Biochemist: Which surface of this PqqD family protein, from an Acidobacteriota bacterium, does the nanobody cover? Here are the sequences, each numbered sequentially along its chain.

Target: MMAEISVQGHGPSTRRIRQSAQVVSSQLGDAGVLVHLRTNRIFEVNATGLRIWELAGQGRTLAEMEDTLRGEFDVEPARLRTELLDLVSELSREGLLETEGEN

Starting nanobody: EVQLQASGGGLVQPGGSLRLSCAASGIDSDIYSASWYRQAPGKQREVVATILRDWLKAYQDSVEGRFTISRDMAKNTVYLQMNSLKPEDTAVYFCNARLDPDDDDEYWGQGTQVTVSS

Structural biologist: It covers a strand, from Asn40 to Val45, and a largely acidic helical face bearing Glu83, Asp86, Leu87, Glu90 and Arg93. The binder's CDR2 runs along the strand, while all three CDRs reach the helix. Every structure and outcome here is computed, not measured.

Biochemist: The first mutant has Y59G in CDR2 and P101H in CDR3. Tyr59 makes a backbone hydrogen bond with the target's Ile42 and rests against its Glu44, while Pro101 touches its Asp86. Is this an upgrade?

Structural biologist: No, a large predicted downgrade, with no reliable bound arrangement. Glycine may make the pairing strand too flexible, but either replacement could be responsible.

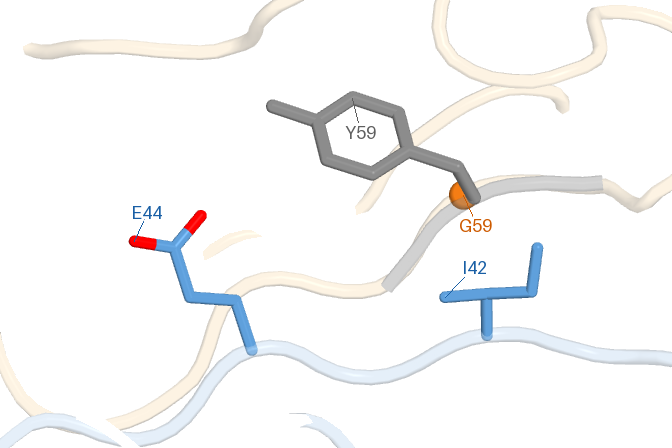
Y59G beside target Ile42 and Glu44, with the old side chain gray, the new one orange and target residues blue. Dashes in these pictures mark polar contacts in a single prediction; only those that persist from model to model count as bonds in the text.

Biochemist: In CDR1, Tyr32 lies against the target's Asp86 and hydrogen-bonds to its backbone. Could Y32W cost the binder some grip?

Structural biologist: No, the predicted grip tightens, and this becomes the working design. Trp32 still contacts Asp86, without that hydrogen bond. Its broader ring may cover the helix better.

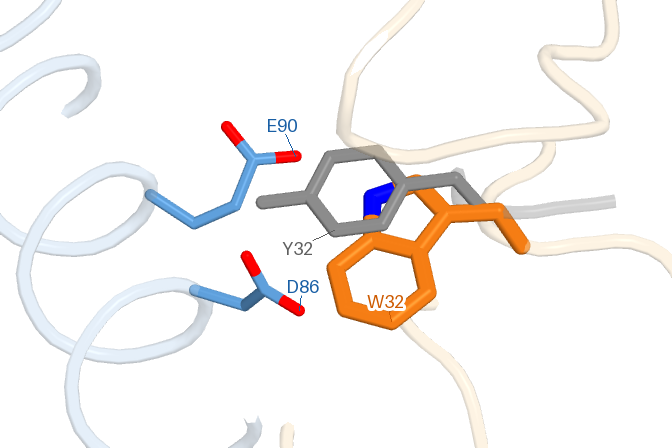
Y32W with target Asp86 and Glu90.

Biochemist: Tyr59 now holds only its backbone bond to the target's Ile42. What does Y59A do to the interaction?

Structural biologist: It tightens it in the prediction, so it is carried forward. Alanine keeps the bond, suggesting that the ring is dispensable. Elsewhere, the binder's Arg98 and Glu106 gain contacts with the target's Arg93, the latter a salt bridge.

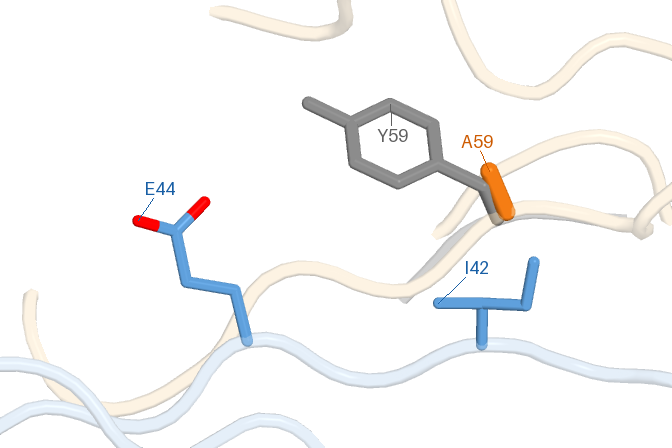
Y59A with target Ile42 and Glu44.

Biochemist: Trp32 at this point touches the target's Asp86 and Glu90, hydrogen-bonding to the latter, and CDR2's Leu52 also meets Glu90. Following W32Y and L52V, how does the binder compare?

Structural biologist: It is predicted to bind better, and both replacements join the working design. Tyr32 hydrogen-bonds to Glu90, and both new side chains sit against it. Compact valine may let the ring settle there, though their contributions can't be separated.

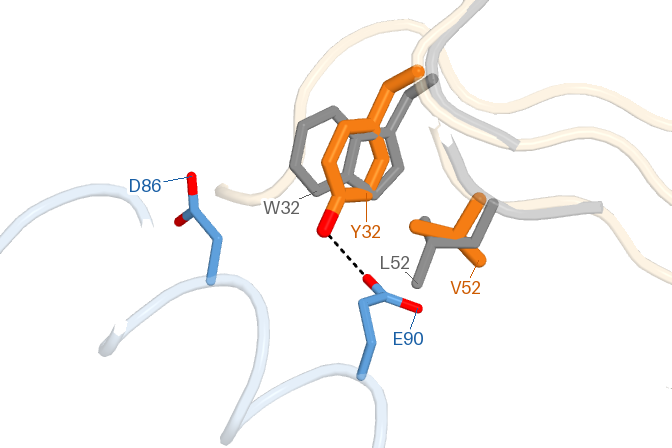
W32Y and L52V with target Asp86 and Glu90.

Biochemist: Do Y32F, A59L and D104N improve binding? Tyr32 bonds to the target's Glu90, Ala59 pairs with its Ile42, and CDR3's Asp104 forms a salt bridge with its Arg93.

Structural biologist: No, predicted binding stays about the same, and the working design stands. Phe32 still leans on Glu90, Leu59 keeps the backbone bond, and Asn104 has no lasting contact. The hydroxyl and the salt bridge seem expendable, unless gains mask losses.

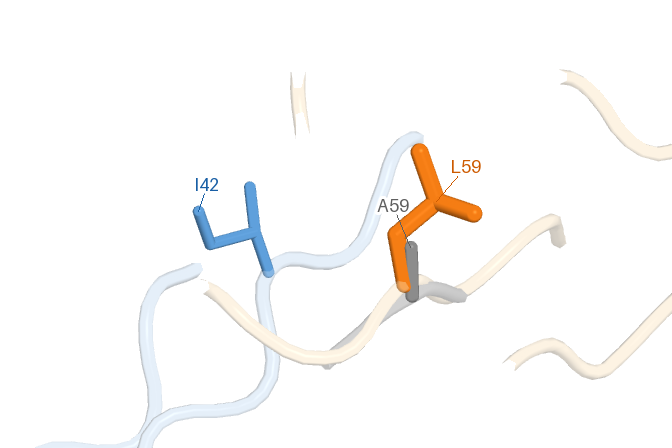
A59L with target Ile42.

Biochemist: In CDR2, Thr50 hydrogen-bonds to the target's Arg41, and Leu56 nestles against its Phe43 and Val45. Are T50I and L56R an upgrade?

Structural biologist: No, a steep downgrade in the model, which finds no convincing placement. A charge on that hydrophobic patch is a plausible cause, though isoleucine also removes a hydrogen-bonding group.

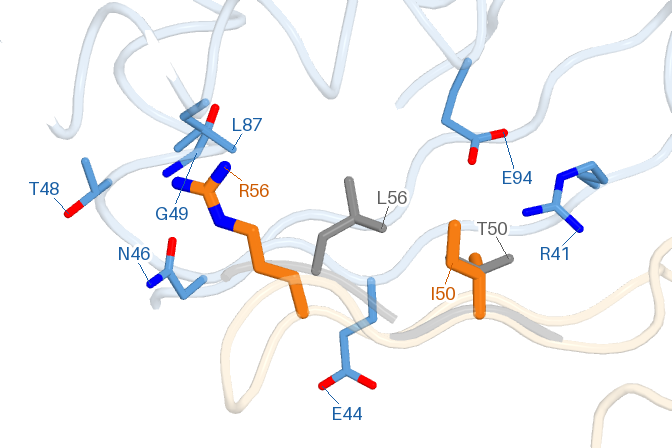
L56R and T50I, overlaid on the earlier pose, with target residues including Arg41, Glu44, Leu87 and Glu94.

Biochemist: Could L56F, A58I and R98W weaken the grip? Leu56 and Ala58 share the target's Phe43, while CDR3's Arg98 makes a salt bridge with its Glu90 and lies against its Arg93.

Structural biologist: Yes, the predicted grip loosens drastically, leaving the complex ill-defined. Crowding around Phe43 or the removal of Arg98's charge could each explain it.

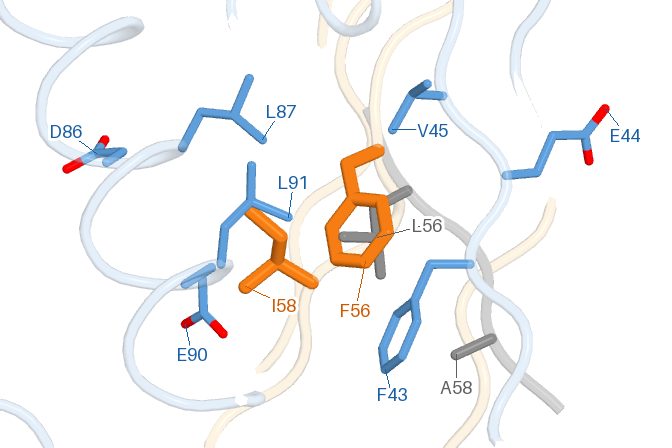
L56F and A58I with target residues including Phe43, Val45, Leu87 and Leu91.

Biochemist: What does A58L do alone, where alanine touches the target's Phe43?

Structural biologist: It greatly loosens the modelled interaction, and no dependable pose emerges. Leucine's branched side chain probably fits badly beside that ring.

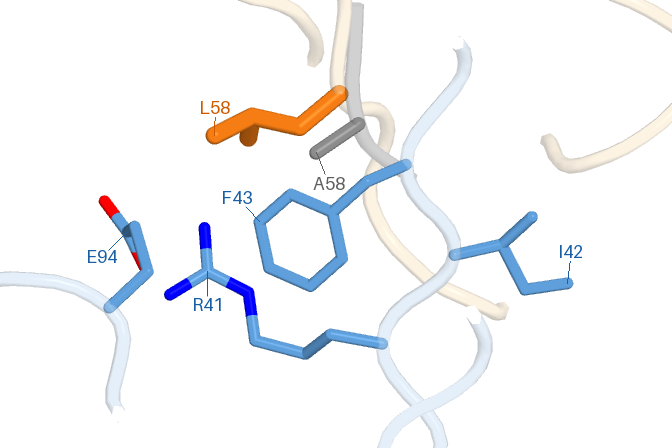
A58L with target Arg41, Ile42, Phe43 and Glu94.

Biochemist: Val52 rests on the target's Glu90. After V52Y, how does binding compare with the working design?

Structural biologist: It is predicted to be far worse. Tyr52 keeps that contact and adds a hydrogen bond to the target's Glu94, but the binder's Leu56 trades target Val45 for Leu91. The ring may push CDR2 out of place, at a cost the new bond can't repay.

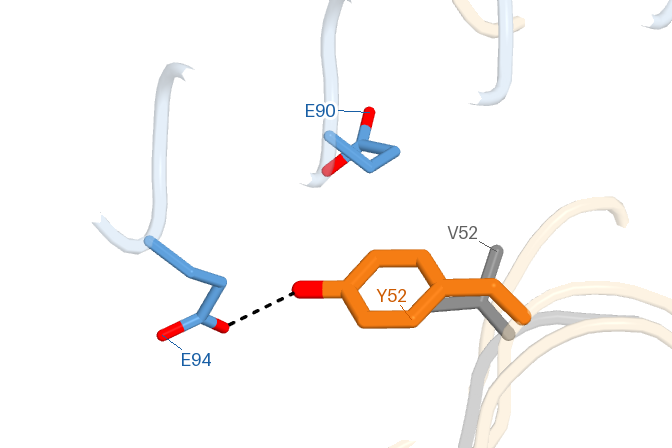
V52Y with target Glu90 and Glu94.

Biochemist: Do Y32K and D104N help? They replace the tyrosine bonded to the target's Glu90 and the aspartate paired with its Arg93.

Structural biologist: No, predicted binding drops. Lys32 forms a salt bridge with the target's Asp86, as does the binder's Arg53, while Asn104 has no stable partner. D104N was tolerated in an earlier combination, so I suspect the loss of the ring at 32.

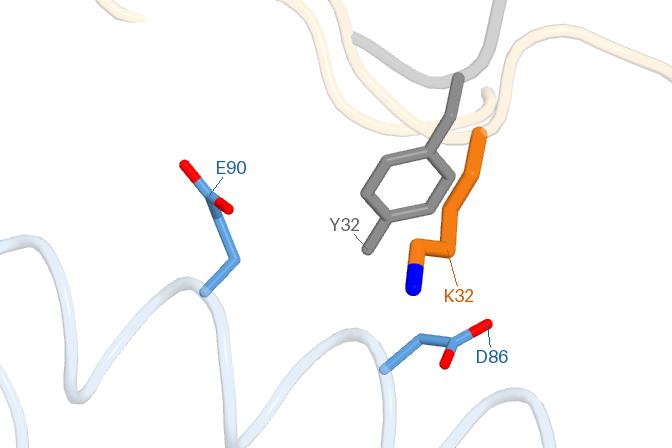
Y32K with target Asp86 and Glu90.

Biochemist: Ala58 meets the target's Phe43, and Pro101 its Asp86. Are A58G and P101M an upgrade?

Structural biologist: No, a predicted downgrade. Met101 maintains the Asp86 contact, but Gly58 only grazes the target's Ile42 and Phe43. Losing the methyl group may cost both packing and rigidity, although methionine could share the blame.

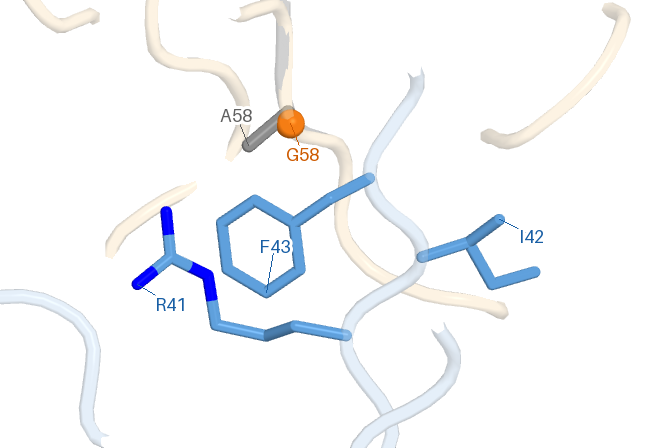
A58G with target Arg41, Ile42 and Phe43.

Biochemist: Could A58W, again replacing the alanine on the target's Phe43, cost some grip?

Structural biologist: Yes, a great deal, according to the model. Trp58 reaches the target's Arg41 as well as Phe43, but the binder shifts: its Val47 and Thr50 lose Arg41, and its Leu56 loses Val45. The rigid ring apparently fits only by displacing the nanobody.

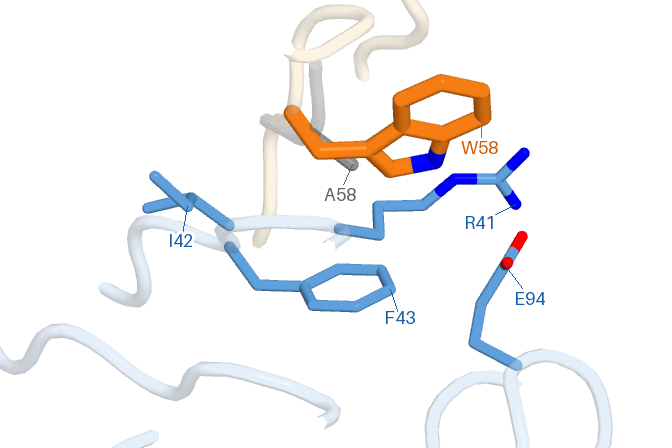
A58W with target Arg41, Ile42, Phe43 and Glu94.

Biochemist: CDR2's Trp55 lies across the target's Glu83, Asp86 and Leu87, with a backbone bond to its Asn46. Arg98 bridges to target Glu90, and Pro101 touches Asp86. What do W55N, R98H and P101N do?

Structural biologist: They severely loosen the predicted interaction, and the binder adopts a different pose. Asn55 lands on the target's Leu28, His98 brushes its Asn40, and Asn101 finds no steady partner. Losing both the large ring and the salt bridge probably frees the binder from the helix.

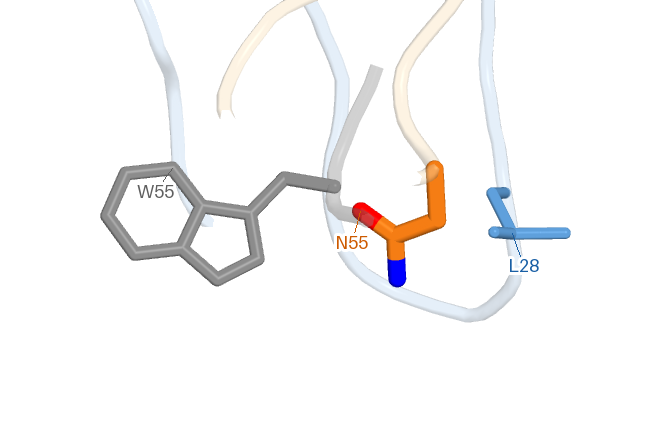
W55N with target Leu28, the old binder overlaid on the new pose.

Biochemist: Leu56 covers the target's Phe43 and Val45, Ala58 its Phe43, and Pro101 its Asp86. Following L56M, A58M and P101N, how does the binder compare?

Structural biologist: It binds better in the prediction, and all three are carried forward. Met56 keeps both contacts, Met58 spans the target's Arg41 and Phe43, and Asn101 hydrogen-bonds to Asp86. The binder's Val47 and Thr50 let go of Arg41. Unbranched, flexible methionine may fit at 58 where leucine and tryptophan struggle, but the gain belongs to the set.

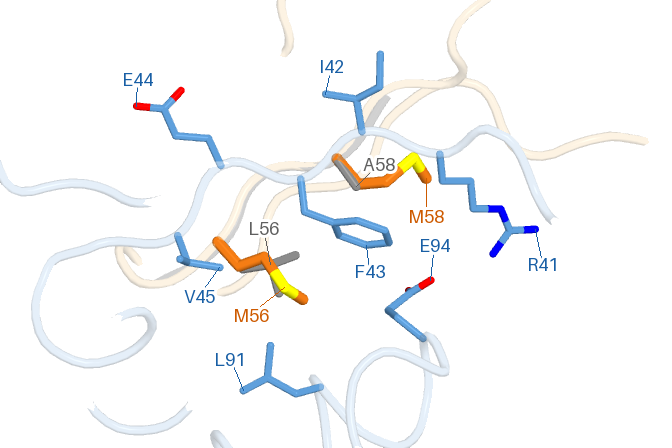
L56M and A58M with target residues including Arg41, Phe43, Val45 and Leu91.

Biochemist: Does W55S improve binding? Trp55 still covers the target's Glu83, Asp86 and Leu87 and pairs with its Asn46.

Structural biologist: No, predicted binding is much worse, with no credible pose. Serine could make the same backbone bond, so the ring's broad contact with the helix is probably what matters.

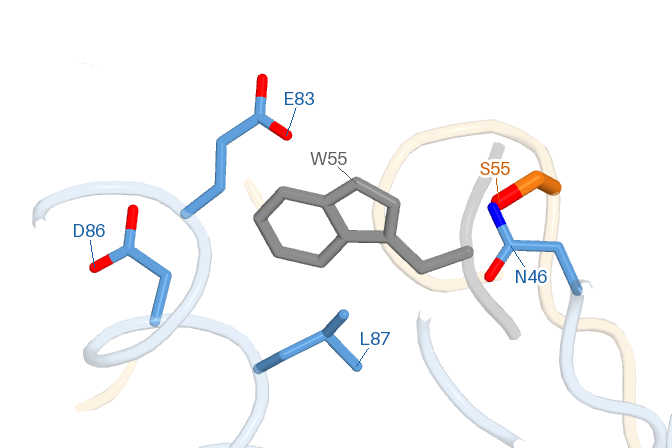
W55S, overlaid on the earlier pose, with target Asn46, Glu83, Asp86 and Leu87.

Biochemist: The methionines cover the target's Arg41, Phe43 and Val45, and Ala59 pairs with its Ile42. Is restoring the originals with M56L, M58A and A59Y an upgrade?

Structural biologist: No, a computed downgrade. Tyr59 keeps the backbone bond and the binder's Thr50 regains Arg41, but Leu56 and Ala58 touch only Phe43. Thinner packing may contribute, as may tyrosine, which alanine has already outperformed.

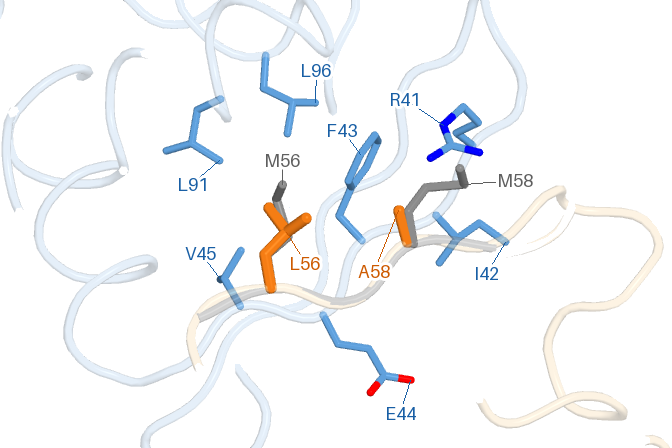
M56L and M58A with target residues including Arg41, Phe43 and Val45.

Biochemist: Lys57 and Ala59 pair with the backbone of the target's Glu44 and Ile42, and Arg98 bridges to its Glu90. Could K57Y, A59P and R98S loosen the grip?

Structural biologist: Yes, the predicted grip loosens sharply, and the placement becomes uncertain. Proline lacks a backbone NH and tends to disrupt strands, though the other replacements may hurt too.

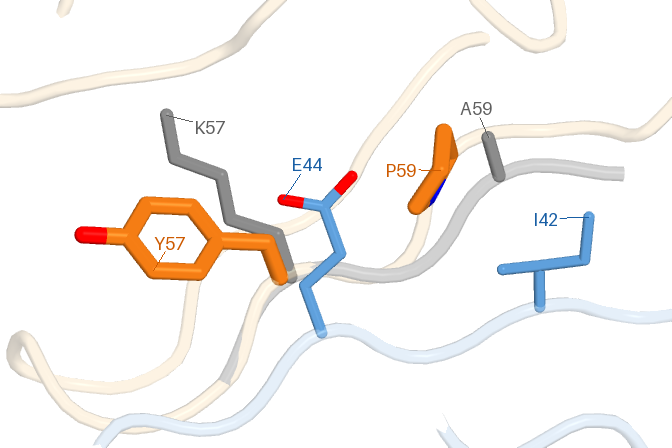
K57Y and A59P with target Ile42 and Glu44.

Biochemist: What does Y32D do, given that tyrosine rests on and hydrogen-bonds to the target's Glu90?

Structural biologist: It loosens the predicted interaction. Asp32 puts a negative charge near Glu90, and the binder's Asn101 loses its bond to the target's Asp86, although Arg53 gains a salt bridge there. Repulsion and the missing ring probably both count.

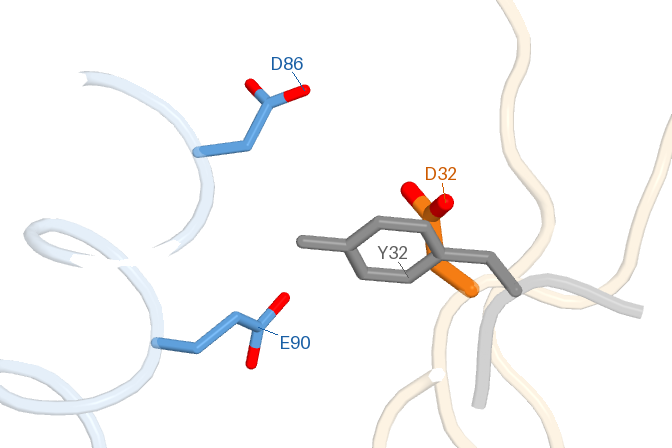
Y32D with target Asp86 and Glu90.

Biochemist: Asn101 hydrogen-bonds to the target's Asp86. After N101S, how does the binder compare?

Structural biologist: It is expected to bind comparably, so the working design keeps asparagine. Ser101 bonds to Asp86 and sits against it, suggesting that either small polar side chain serves.

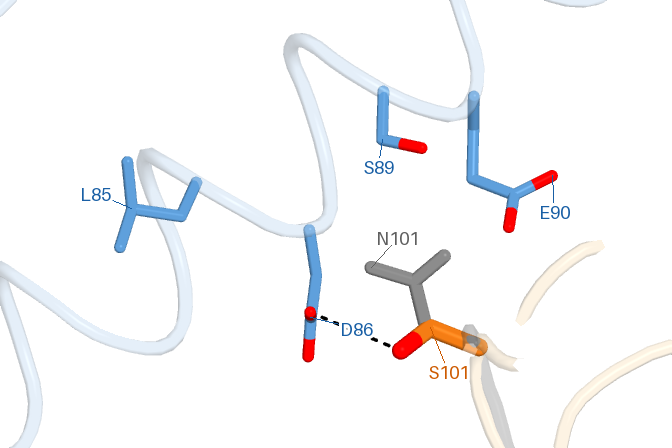
N101S with target Leu85, Asp86, Ser89 and Glu90.

Biochemist: Which design comes out best overall?

Structural biologist: The one carrying L52V, L56M, A58M, Y59A and P101N, with tyrosine back at 32. Its modelled interface is confident, and it is predicted to bind far better than the starting nanobody.

Final design: EVQLQASGGGLVQPGGSLRLSCAASGIDSDIYSASWYRQAPGKQREVVATIVRDWMKMAQDSVEGRFTISRDMAKNTVYLQMNSLKPEDTAVYFCNARLDNDDDDEYWGQGTQVTVSS

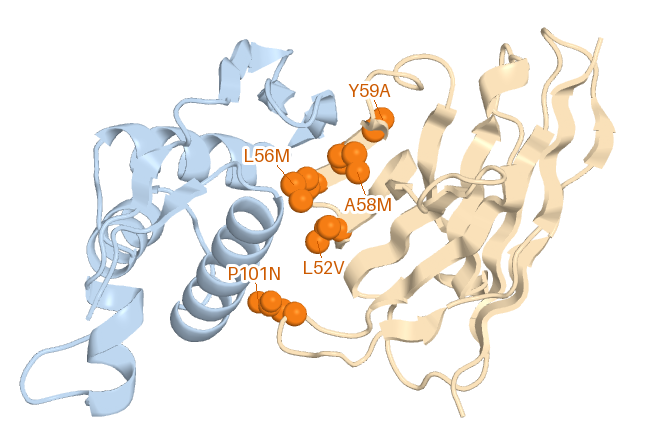
The final complex, with the target pale blue, the binder pale orange and side chains differing from the start as orange spheres.

Biochemist: So what does this target want from a binder?

Structural biologist: The predictions favor backbone pairing along its strand, with binder residues 55, 57, 59 and 61 meeting target Asn46, Glu44, Ile42 and Asn40. Alanine suffices at 59, and flexible methionines at 56 and 58 together suit the patch around the target's Phe43.

On the helix, they favor the binder's Trp55 over target Glu83, Asp86 and Leu87, an aromatic ring at 32 and a compact side chain at 52 beside Glu90, and a small hydrogen-bond donor at 101 for Asp86. Arg98's salt bridge to Glu90 looks worth keeping, though it is only ever replaced alongside other residues.

The predictions argue against shrinking Trp55, a charge at 32, tyrosine at 52, and leucine or tryptophan at 58. On the weaker evidence of combined replacements, they also disfavor arginine at 56, glycine at 58 or 59, and proline at 59.